The target is 7,8-dihydroneopterin aldolase from Actinomycetota.

Target sequence: MTNASHRDDRVELRGLRVMGLCGVLPEERARRQPFEIDVDVFVDLLRAGSTDELADTVDYGALCERIDALAGEEQYSLLEKFAARVAEVVLATPSVAAVTVNVRKLRPPVAQHLSTSGVRIHRTKS

Starting binder: GISLDGIDKLNLYARPVDNFDDSIYAVLIEYILEDEPKKKKSIYIEISREEALKLVKSVIDKAKKSGFEIEQYFILNGDGNLSIKKQ

Modelled complex:
């Protein structure tokens, strides 16, 4: 019986702030707004923990740069599409087995007192 | 501080980070260098409302001295856009 406790290993990004275009309202389509992104990058960390080598893990600095570039280059109507694109960028790294992405709109344009609106998705490499 | 040396175009976006508290602004500065016209660069910072206003005024002042064309939206109601382009 193989136990995969290390299959829950992940590199975590929490609270990544980006300015992007996501929403269906005219002002949301025309004006960038702040989003907060959490990412769980599921990757085996046993080797990196043994070797202490950057090449054996996911470079979270480079990942942040790619997500920021994505938000600056693309426009979305739905948070679901934004999150899916972030997941695709993360999964492009060969060593990554799965990803969980949470994207939160920090200024949801609703009449109610709502702090954020967001989506959370999980994707595996197929 | 921002130097406009070598900049062809710059956009500054300023928005509160919170829906109900405008004390802290997310500021995104996107710019294009004259010698790299196809590569957009960006800087993201979070600063106080007062600091955001000072930053915008500083960019406007520098743009006027350097002959940029200036378009400013507004930030009175918590939102601000500033665009400058080398003439």
């Amino acid at each position: 019986m193989t136990n995969a406790s290390h299959r829950d290993d992940r590199v975590e990004l929490r609270g990544l702030r980006v300015m992007g275009l996501c929403g269906v309202l005219p002002e949301e389509r025309a004006r960038r707004q702040p989003f907060e992104i959490d990412v769980d990058v599921f990757v085996d960390l046993l080797r990196a923990g043994s070797t202490d080598e950057l090449a054996d893990t996911v470079d979270y600095g480079a990942l942040c740069e790619r997500i920021d570039a994505l938000a600056g280059e693309e426009q979305y109507s739905l948070l679901e599409k934004f999150a899916a694109r972030v997941a695709e960028v993360v999964l492009a790294t060969p060593s990554v087995a799965a990803v969980t992405v949470n994207v939160r709109k920090l200024r949801p344009p609703v009449a109610q007192h709502l702090s954020t609106s967001g989506v959370r998705i999980h994707r595996t490499k197929s | 501080g921002i130097s406009l040396d070598g900049i062809d175009k710059l956009n500054l976006y300023a928005r509160p980070v919170d829906n109900f508290d405008d004390s802290i602004y997310a500021v995104l500065i996107e710019y294009i260098l004259e010698d790299e016209p196809k590569k957009k660069k960006s800087i993201y910072i979070e600063i106080s409302r007062e600091e955001a206003l000072k930053l915008v005024k500083s960019v406007i002042d520098k743009a006027k001295k350097s002959g940029f064309e200036i378009e400013q939206y507004f930030i009175l109601n918590g939102d601000g856009n500033l665009s400058i382009k080398k003439q």

Every structure and outcome here comes from computation, and none has been measured in an experiment.

## Candidate 1: positions 20 and 40

We begin with two swaps in the binder, phenylalanine 20 to glutamine and lysine 40 to serine. Both sit in loops: Phe20 rests against target His113, while Lys40 hydrogen-bonds to the backbone of target Gly72, near the like-charged target Arg32.

The pair is predicted to diminish binding. No reliable placement emerges for the binder, so we cannot tell which swap is responsible.

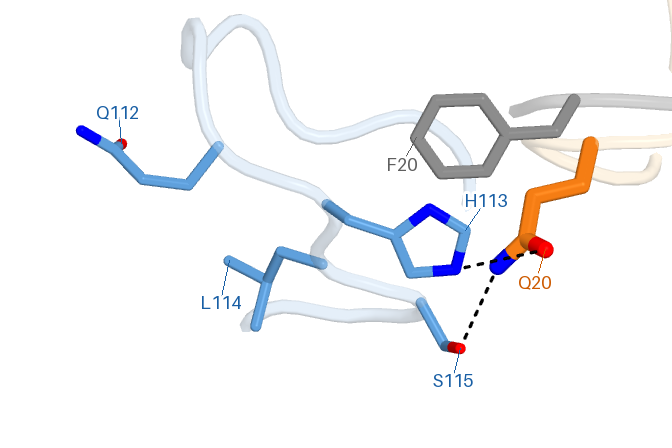
Phenylalanine 20 to glutamine near target Gln112 through Ser115, with the old side chain gray, the new one orange and target residues blue. Only one of the repeated predictions is pictured each time, with dashes for its possible hydrogen bonds; a bond that most other predictions lack is treated as absent in the text.

## Candidate 2: position 76

Next, take leucine 76 to tyrosine, on the binder's fourth strand. The leucine has no lasting contact with the target.

Predicted binding is essentially unchanged. The tyrosine finds no steady partner either, and the starting design remains the current lead.

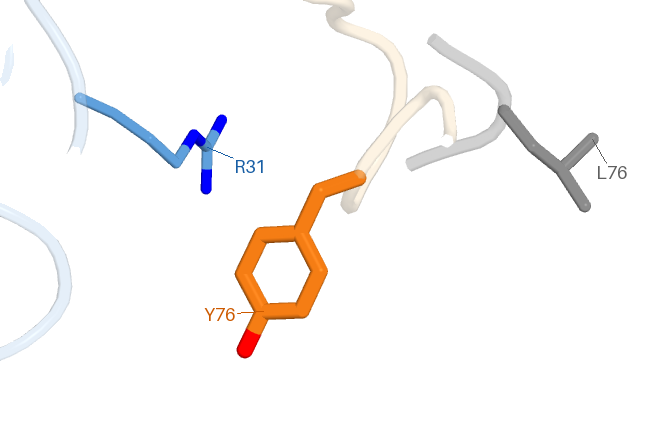
Leucine 76 to tyrosine near target Arg31, with the old binder laid onto the new pose.

## Candidate 3: position 15

On the first strand, we change arginine 15 to tryptophan. The arginine touches target Met19 and Arg31 and hydrogen-bonds to the backbone of target Arg32.

This candidate is predicted to bind more tightly and becomes the current lead. The binder shifts, and Trp15 settles against target Met19, Pro34 and Arg107. Binder Asn19 trades a hydrogen bond to the backbone of target Pro108 for bonds at Leu106 and Leu114. The broad ring probably suits this partly nonpolar patch, and removing a positive charge beside target Arg31 may also help.

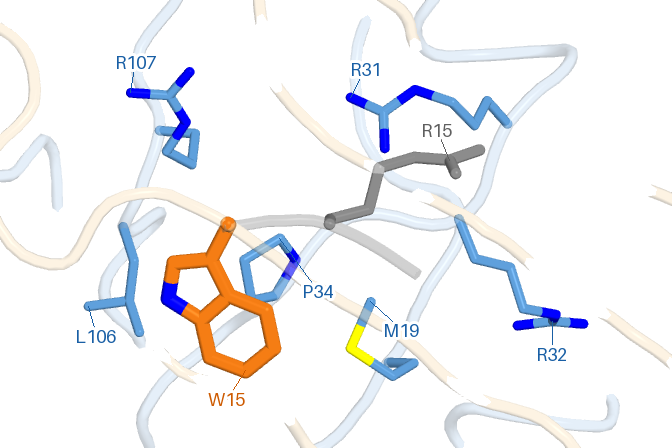
Arginine 15 to tryptophan among target Met19, Arg31, Pro34 and Arg107.

## Candidate 4: positions 19 and 76

Now consider asparagine 19 to tyrosine with leucine 76 to lysine. In the current lead, the loop residue Asn19 hydrogen-bonds to target Arg107 and to the target backbone at Leu106, Leu114 and Ser115. Leu76 now leans on target Glu27 and Arg31.

The calculation strongly disfavors this pair and settles on no clear complex. A tyrosine may be too bulky for the asparagine's place, though the lysine could contribute too.

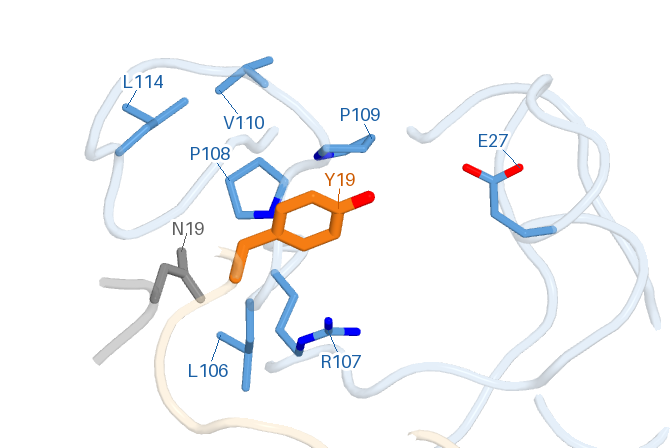
Asparagine 19 to tyrosine beside target Leu106, Arg107, Pro108 and Leu114.

## Candidate 5: positions 44 and 79

Here the swaps are tyrosine 44 to aspartate and aspartate 79 to isoleucine. Tyr44, on the third strand, lies against target Arg17. Asp79, on the fifth, forms salt bridges with target Arg31 and Arg107.

We expect a much weaker binder. Asp44 gains a salt bridge to target Arg17, while Ile79 touches target Arg31 and Arg107 without balancing their charge. The new ion pair may be poor compensation for the lost bridges and aromatic ring.

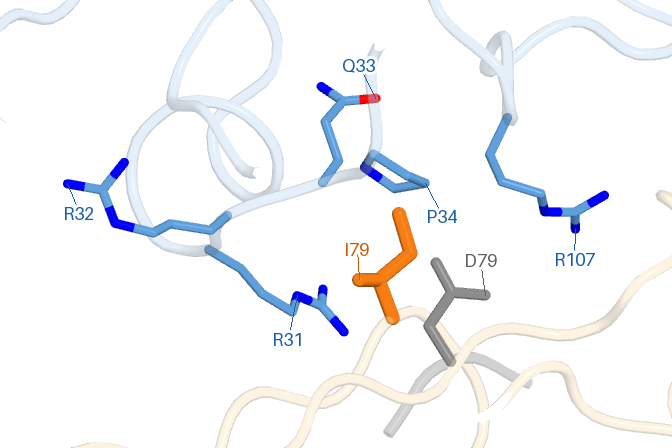
Aspartate 79 to isoleucine near target Arg31, Arg32 and Arg107.

## Candidate 6: position 74

What about phenylalanine 74 to isoleucine? This fourth-strand ring sits against target Arg31.

The swap is disfavored by the calculation. Ile74 still reaches that arginine, but binder Leu76 loses target Glu27 and Arg31, and the backbone of binder Asn77 loses its hydrogen bond to target Arg107. In this background, the cost seems to come through the neighbors.

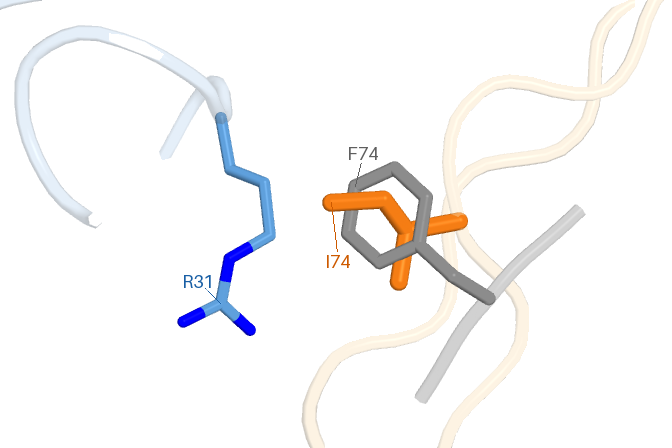
Phenylalanine 74 to isoleucine beside target Arg31.

## Candidate 7: positions 15, 16 and 76

This one combines tryptophan 15 to glutamine, proline 16 to tryptophan and leucine 76 to tyrosine. Trp15 covers target Met19, Pro34 and Arg107, Pro16 meets that same arginine, and Leu76 touches target Glu27 and Arg31.

It is predicted to bind more weakly. In a shifted pose, Gln15 makes hydrogen bonds but leaves target Met19, Trp16 stays on target Arg107, and Tyr76 has no stable partner. Binder Asn19 also loses some of its bonds to the target backbone. Any of these losses could matter.

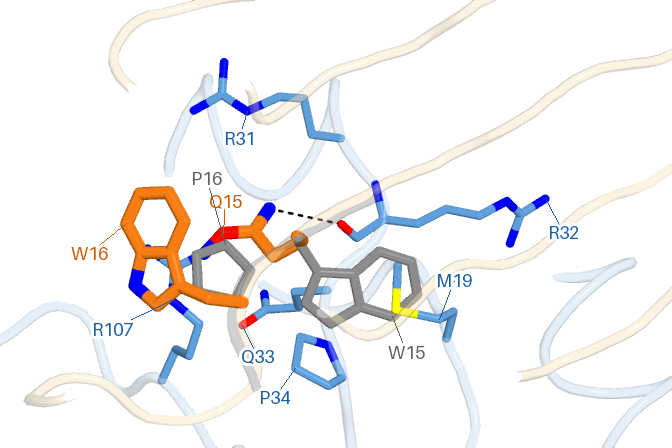
Tryptophan 15 to glutamine and proline 16 to tryptophan near target Met19, Pro34 and Arg107, with the old binder laid onto the new pose.

## Candidate 8: positions 36, 44 and 74

Take glutamate 36 to aspartate, tyrosine 44 to phenylalanine and phenylalanine 74 to isoleucine. Glu36, in a loop, makes no regular contact, while Tyr44 touches target Arg17 and Phe74 touches target Arg31.

Together they are predicted to diminish binding sharply. Asp36 stays unengaged and Phe44 keeps its partner, but Ile74 does not. Binder Leu76 and Asn77 lose the same contacts as in candidate 6, which suggests Ile74 is involved. The contacts don't clearly explain the larger drop.

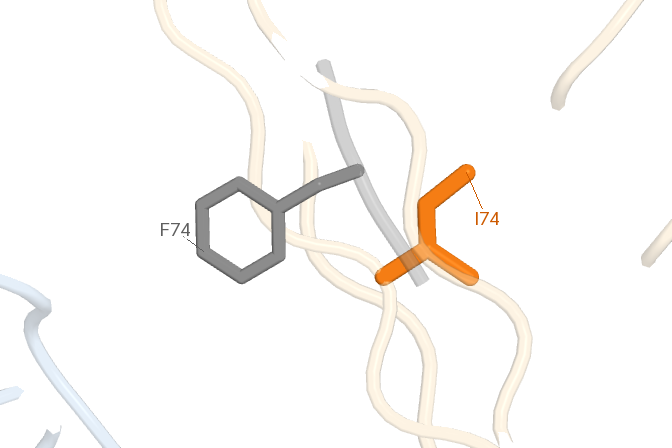
Phenylalanine 74 to isoleucine, with the old binder laid onto the new pose and no target residue close enough to draw.

## Candidate 9: positions 30, 74 and 79

Next come glutamate 30 to aspartate, phenylalanine 74 to tyrosine and aspartate 79 to histidine. Glu30, on the second strand, sits near the like-charged target Asp68. Phe74 touches target Arg31, and Asp79 pairs with target Arg31 and Arg107.

This is expected to be a far weaker binder, and it has no dependable pose. Losing the negative charge between those arginines is a plausible cause, although that swap is not isolated.

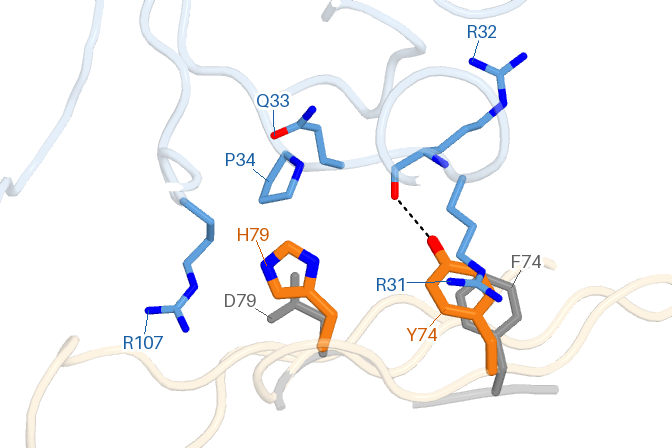
Aspartate 79 to histidine and phenylalanine 74 to tyrosine near target Arg31, Arg32 and Arg107.

## Candidate 10: position 74

Now we see phenylalanine 74 to tyrosine alone, again changing the ring beside target Arg31.

The calculation has no real preference, so the current lead stays. Tyr74 loses steady contact with the arginine, suggesting that this contact matters little in itself. That also points toward the other swaps as the trouble in candidate 9.

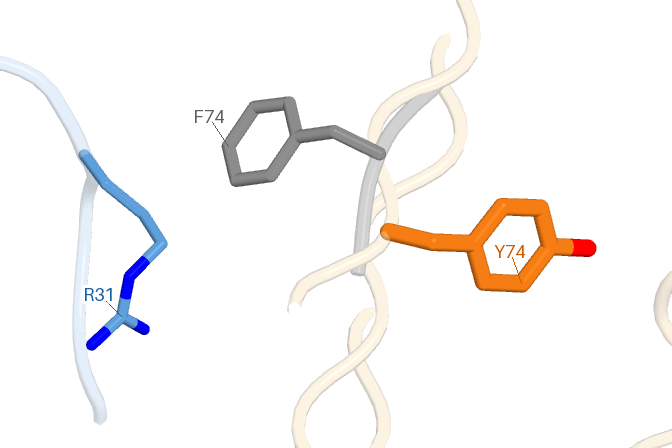
Phenylalanine 74 to tyrosine beside target Arg31.

## Candidate 11: positions 30 and 40

Here we have glutamate 30 to asparagine and lysine 40 to histidine. Both old residues face target Asp68, the glutamate as a like charge and the lysine in a salt bridge.

Binding is predicted to weaken. Asn30 hydrogen-bonds to the backbone of target Met19, and His40 rests on target Asp68 and Ala69. But the salt bridge is gone, the binder moves, and its Asn19 loses bonds to target Leu106 and Ser115. Those losses probably outweigh any relief from repulsion.

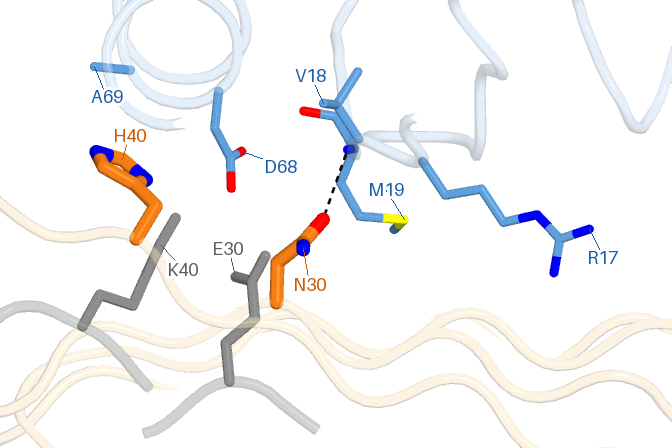
Glutamate 30 to asparagine and lysine 40 to histidine near target Met19, Asp68 and Ala69.

## Candidate 12: positions 15, 20 and 81

The swaps are tryptophan 15 to methionine, phenylalanine 20 to leucine and asparagine 81 to tryptophan. Trp15 lies over target Met19, Pro34 and Arg107, and Phe20 over target Gln112 and His113. Asn81, on the fifth strand, touches target Arg31 and bonds to the backbone of target Arg32.

The calculation disfavors the set. The binder shifts: Met15 misses target Met19, Leu20 meets target His113 and Ser115, and Trp81 lacks the asparagine's hydrogen bond. The cost may be shared among them.

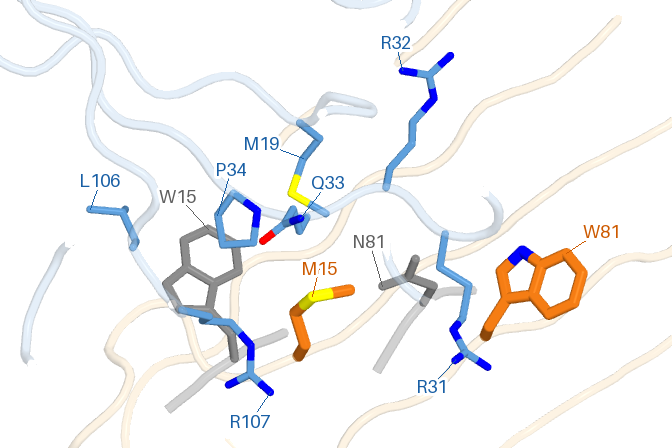
Tryptophan 15 to methionine and asparagine 81 to tryptophan near target Met19, Arg31, Pro34 and Arg107.

## Candidate 13: positions 19, 79 and 81

Consider asparagine 19 to tryptophan, aspartate 79 to tyrosine and asparagine 81 to tryptophan. Both asparagines bond to the target backbone, and the aspartate pairs with target Arg31 and Arg107.

This candidate is predicted to bind much more weakly, and its position on the target is uncertain. Large rings probably cannot reproduce the bonds of these short polar side chains.

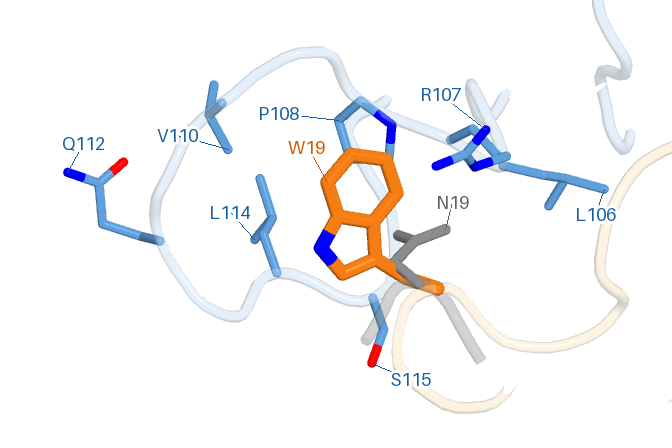
Asparagine 19 to tryptophan among target Leu106, Arg107, Leu114 and Ser115.

## Candidate 14: position 19

What happens with just asparagine 19 to leucine? Recall that the asparagine bonds to target Leu106, Arg107, Leu114 and Ser115.

The swap is heavily disfavored by the calculation, with no convincing complex. Leucine is close to asparagine in size, but its side chain cannot hydrogen-bond. So the amide itself seems to matter, which also fits the tyrosine and tryptophan candidates.

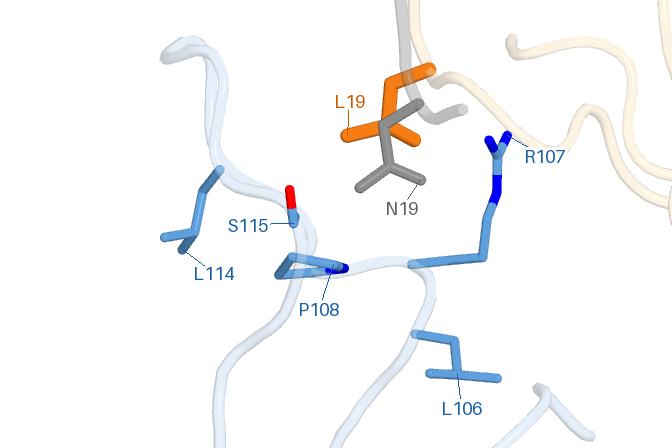
Asparagine 19 to leucine among target Leu106, Arg107, Leu114 and Ser115.

## Candidate 15: positions 13, 20 and 40

Now take tyrosine 13 to arginine, phenylalanine 20 to serine and lysine 40 to asparagine. Tyr13, on the first strand, touches target Met19. Phe20 covers target Gln112 and His113, and Lys40 pairs with target Asp68.

A much weaker binder is expected. With no trustworthy pose we can only infer why: the swaps remove aromatic surface and a salt bridge, and put positive charge near an arginine-rich patch.

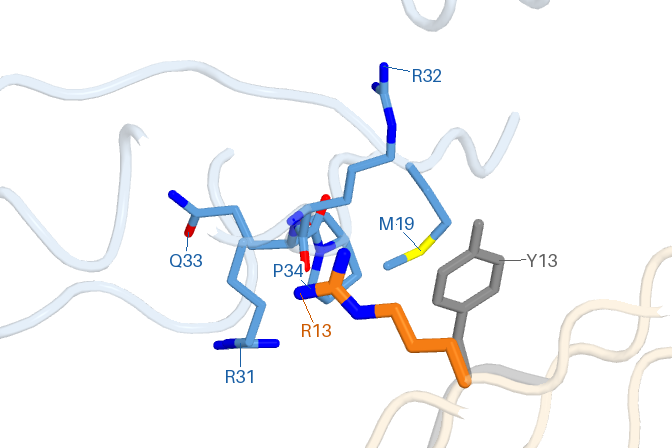
Tyrosine 13 to arginine near target Met19, Arg31 and Arg32, with the variant laid onto the earlier design's pose.

## Candidate 16: position 20

Here is phenylalanine 20 to isoleucine alone, replacing the ring against target Gln112 and His113.

It is predicted to diminish binding. Ile20 keeps only the histidine. Next door, binder Asn19 gains a bond to target Gln112 but loses those to target Leu106, Arg107 and Ser115. The ring may help hold that asparagine in place.

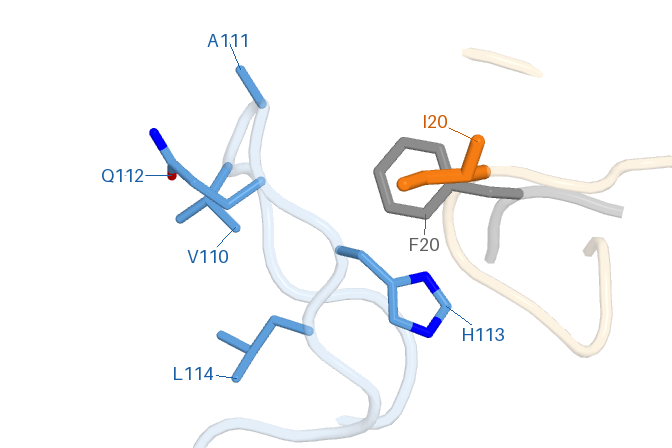
Phenylalanine 20 to isoleucine beside target Gln112, His113 and Leu114.

## Candidate 17: positions 28 and 76

We pair leucine 28 to methionine with leucine 76 to tyrosine. Leu28, on the second strand, touches target Met19, and Leu76 touches target Glu27 and Arg31.

The pair is predicted to boost binding greatly, and both swaps enter the current lead. Met28 reaches target Arg17 as well as Met19, while Tyr76 keeps the leucine's partners and adds a hydrogen bond to target Glu27. Longer reach may help at both sites, but we cannot divide the credit. Tyr76 found no partner in candidates 2 and 7, so its value probably depends on its surroundings.

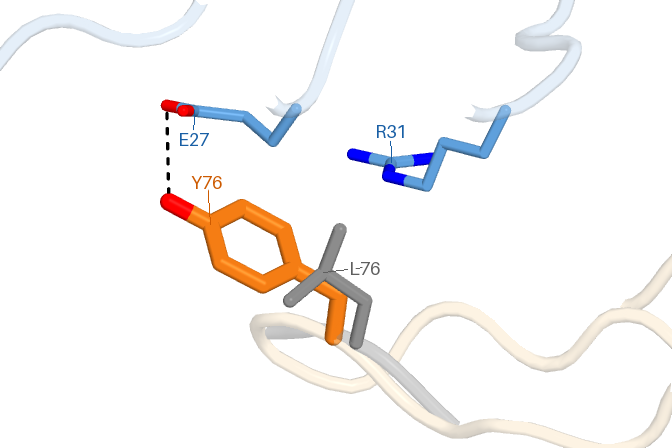
Leucine 76 to tyrosine beside target Glu27 and Arg31.

## Candidate 18: positions 8, 74 and 80

Now come aspartate 8 to serine on the first strand, phenylalanine 74 to isoleucine on the fourth and glycine 80 to isoleucine on the fifth. Of these, only Phe74 consistently touches the target, at Arg31.

This is expected to be a stronger binder, and all three swaps are kept. Ile74 stays on the arginine, while Ser8 and Ile80 make no lasting contact. Binder Gln72 gains a bond to the backbone of target Ala30, and binder Asn81 returns to target Arg31. Ile74 was disfavored earlier, so perhaps Tyr76 or the accompanying swaps accommodate it. The contacts don't settle that.

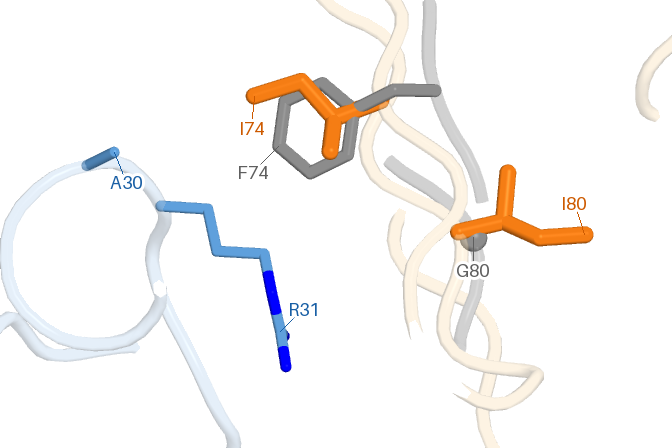
Phenylalanine 74 to isoleucine and glycine 80 to isoleucine near target Ala30 and Arg31.

## What the predictions favor

Candidate 18 is the best overall. Its interface is modelled with confidence, and it is predicted to bind far more tightly than the start.

Final sequence: GISLDGISKLNLYAWPVDNFDDSIYAVMIEYILEDEPKKKKSIYIEISREEALKLVKSVIDKAKKSGFEIEQYIIYNGDINLSIKKQ

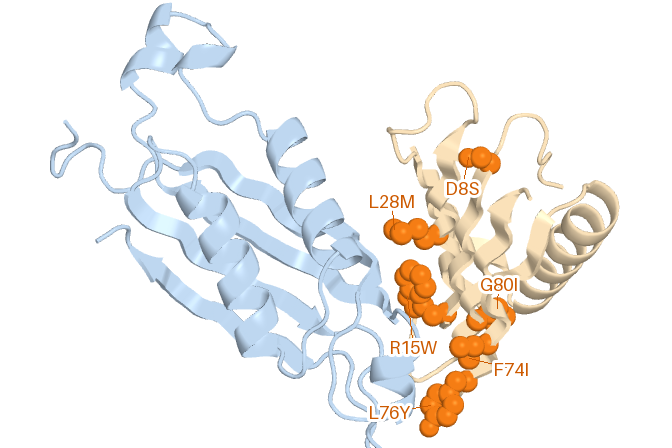
The whole final complex, with the target pale blue, the binder pale orange and side chains that differ from the start as orange spheres.

So what does this target want? The clearest predictions favor tryptophan at binder position 15, covering target Met19, Pro34 and Arg107, asparagine at 19, bonding to the backbone of the target's loops, and phenylalanine at 20, against target His113.

Combined swaps give less direct support for aspartate at 79, between target Arg31 and Arg107, and lysine at 40, opposite target Asp68. Methionine at 28 and tyrosine at 76 are favored together, reaching target Arg17 and Glu27 respectively. The choice at binder position 74 depends on the rest of the design.

The predictions argue against bulky or nonpolar replacements for binder Asn19, against giving up the rings at 15 and 20, and against bringing positive charge close to the target's arginines. They also favor checking the neighbors of every swap, since a side chain can keep its own contact while nearby hydrogen bonds come apart.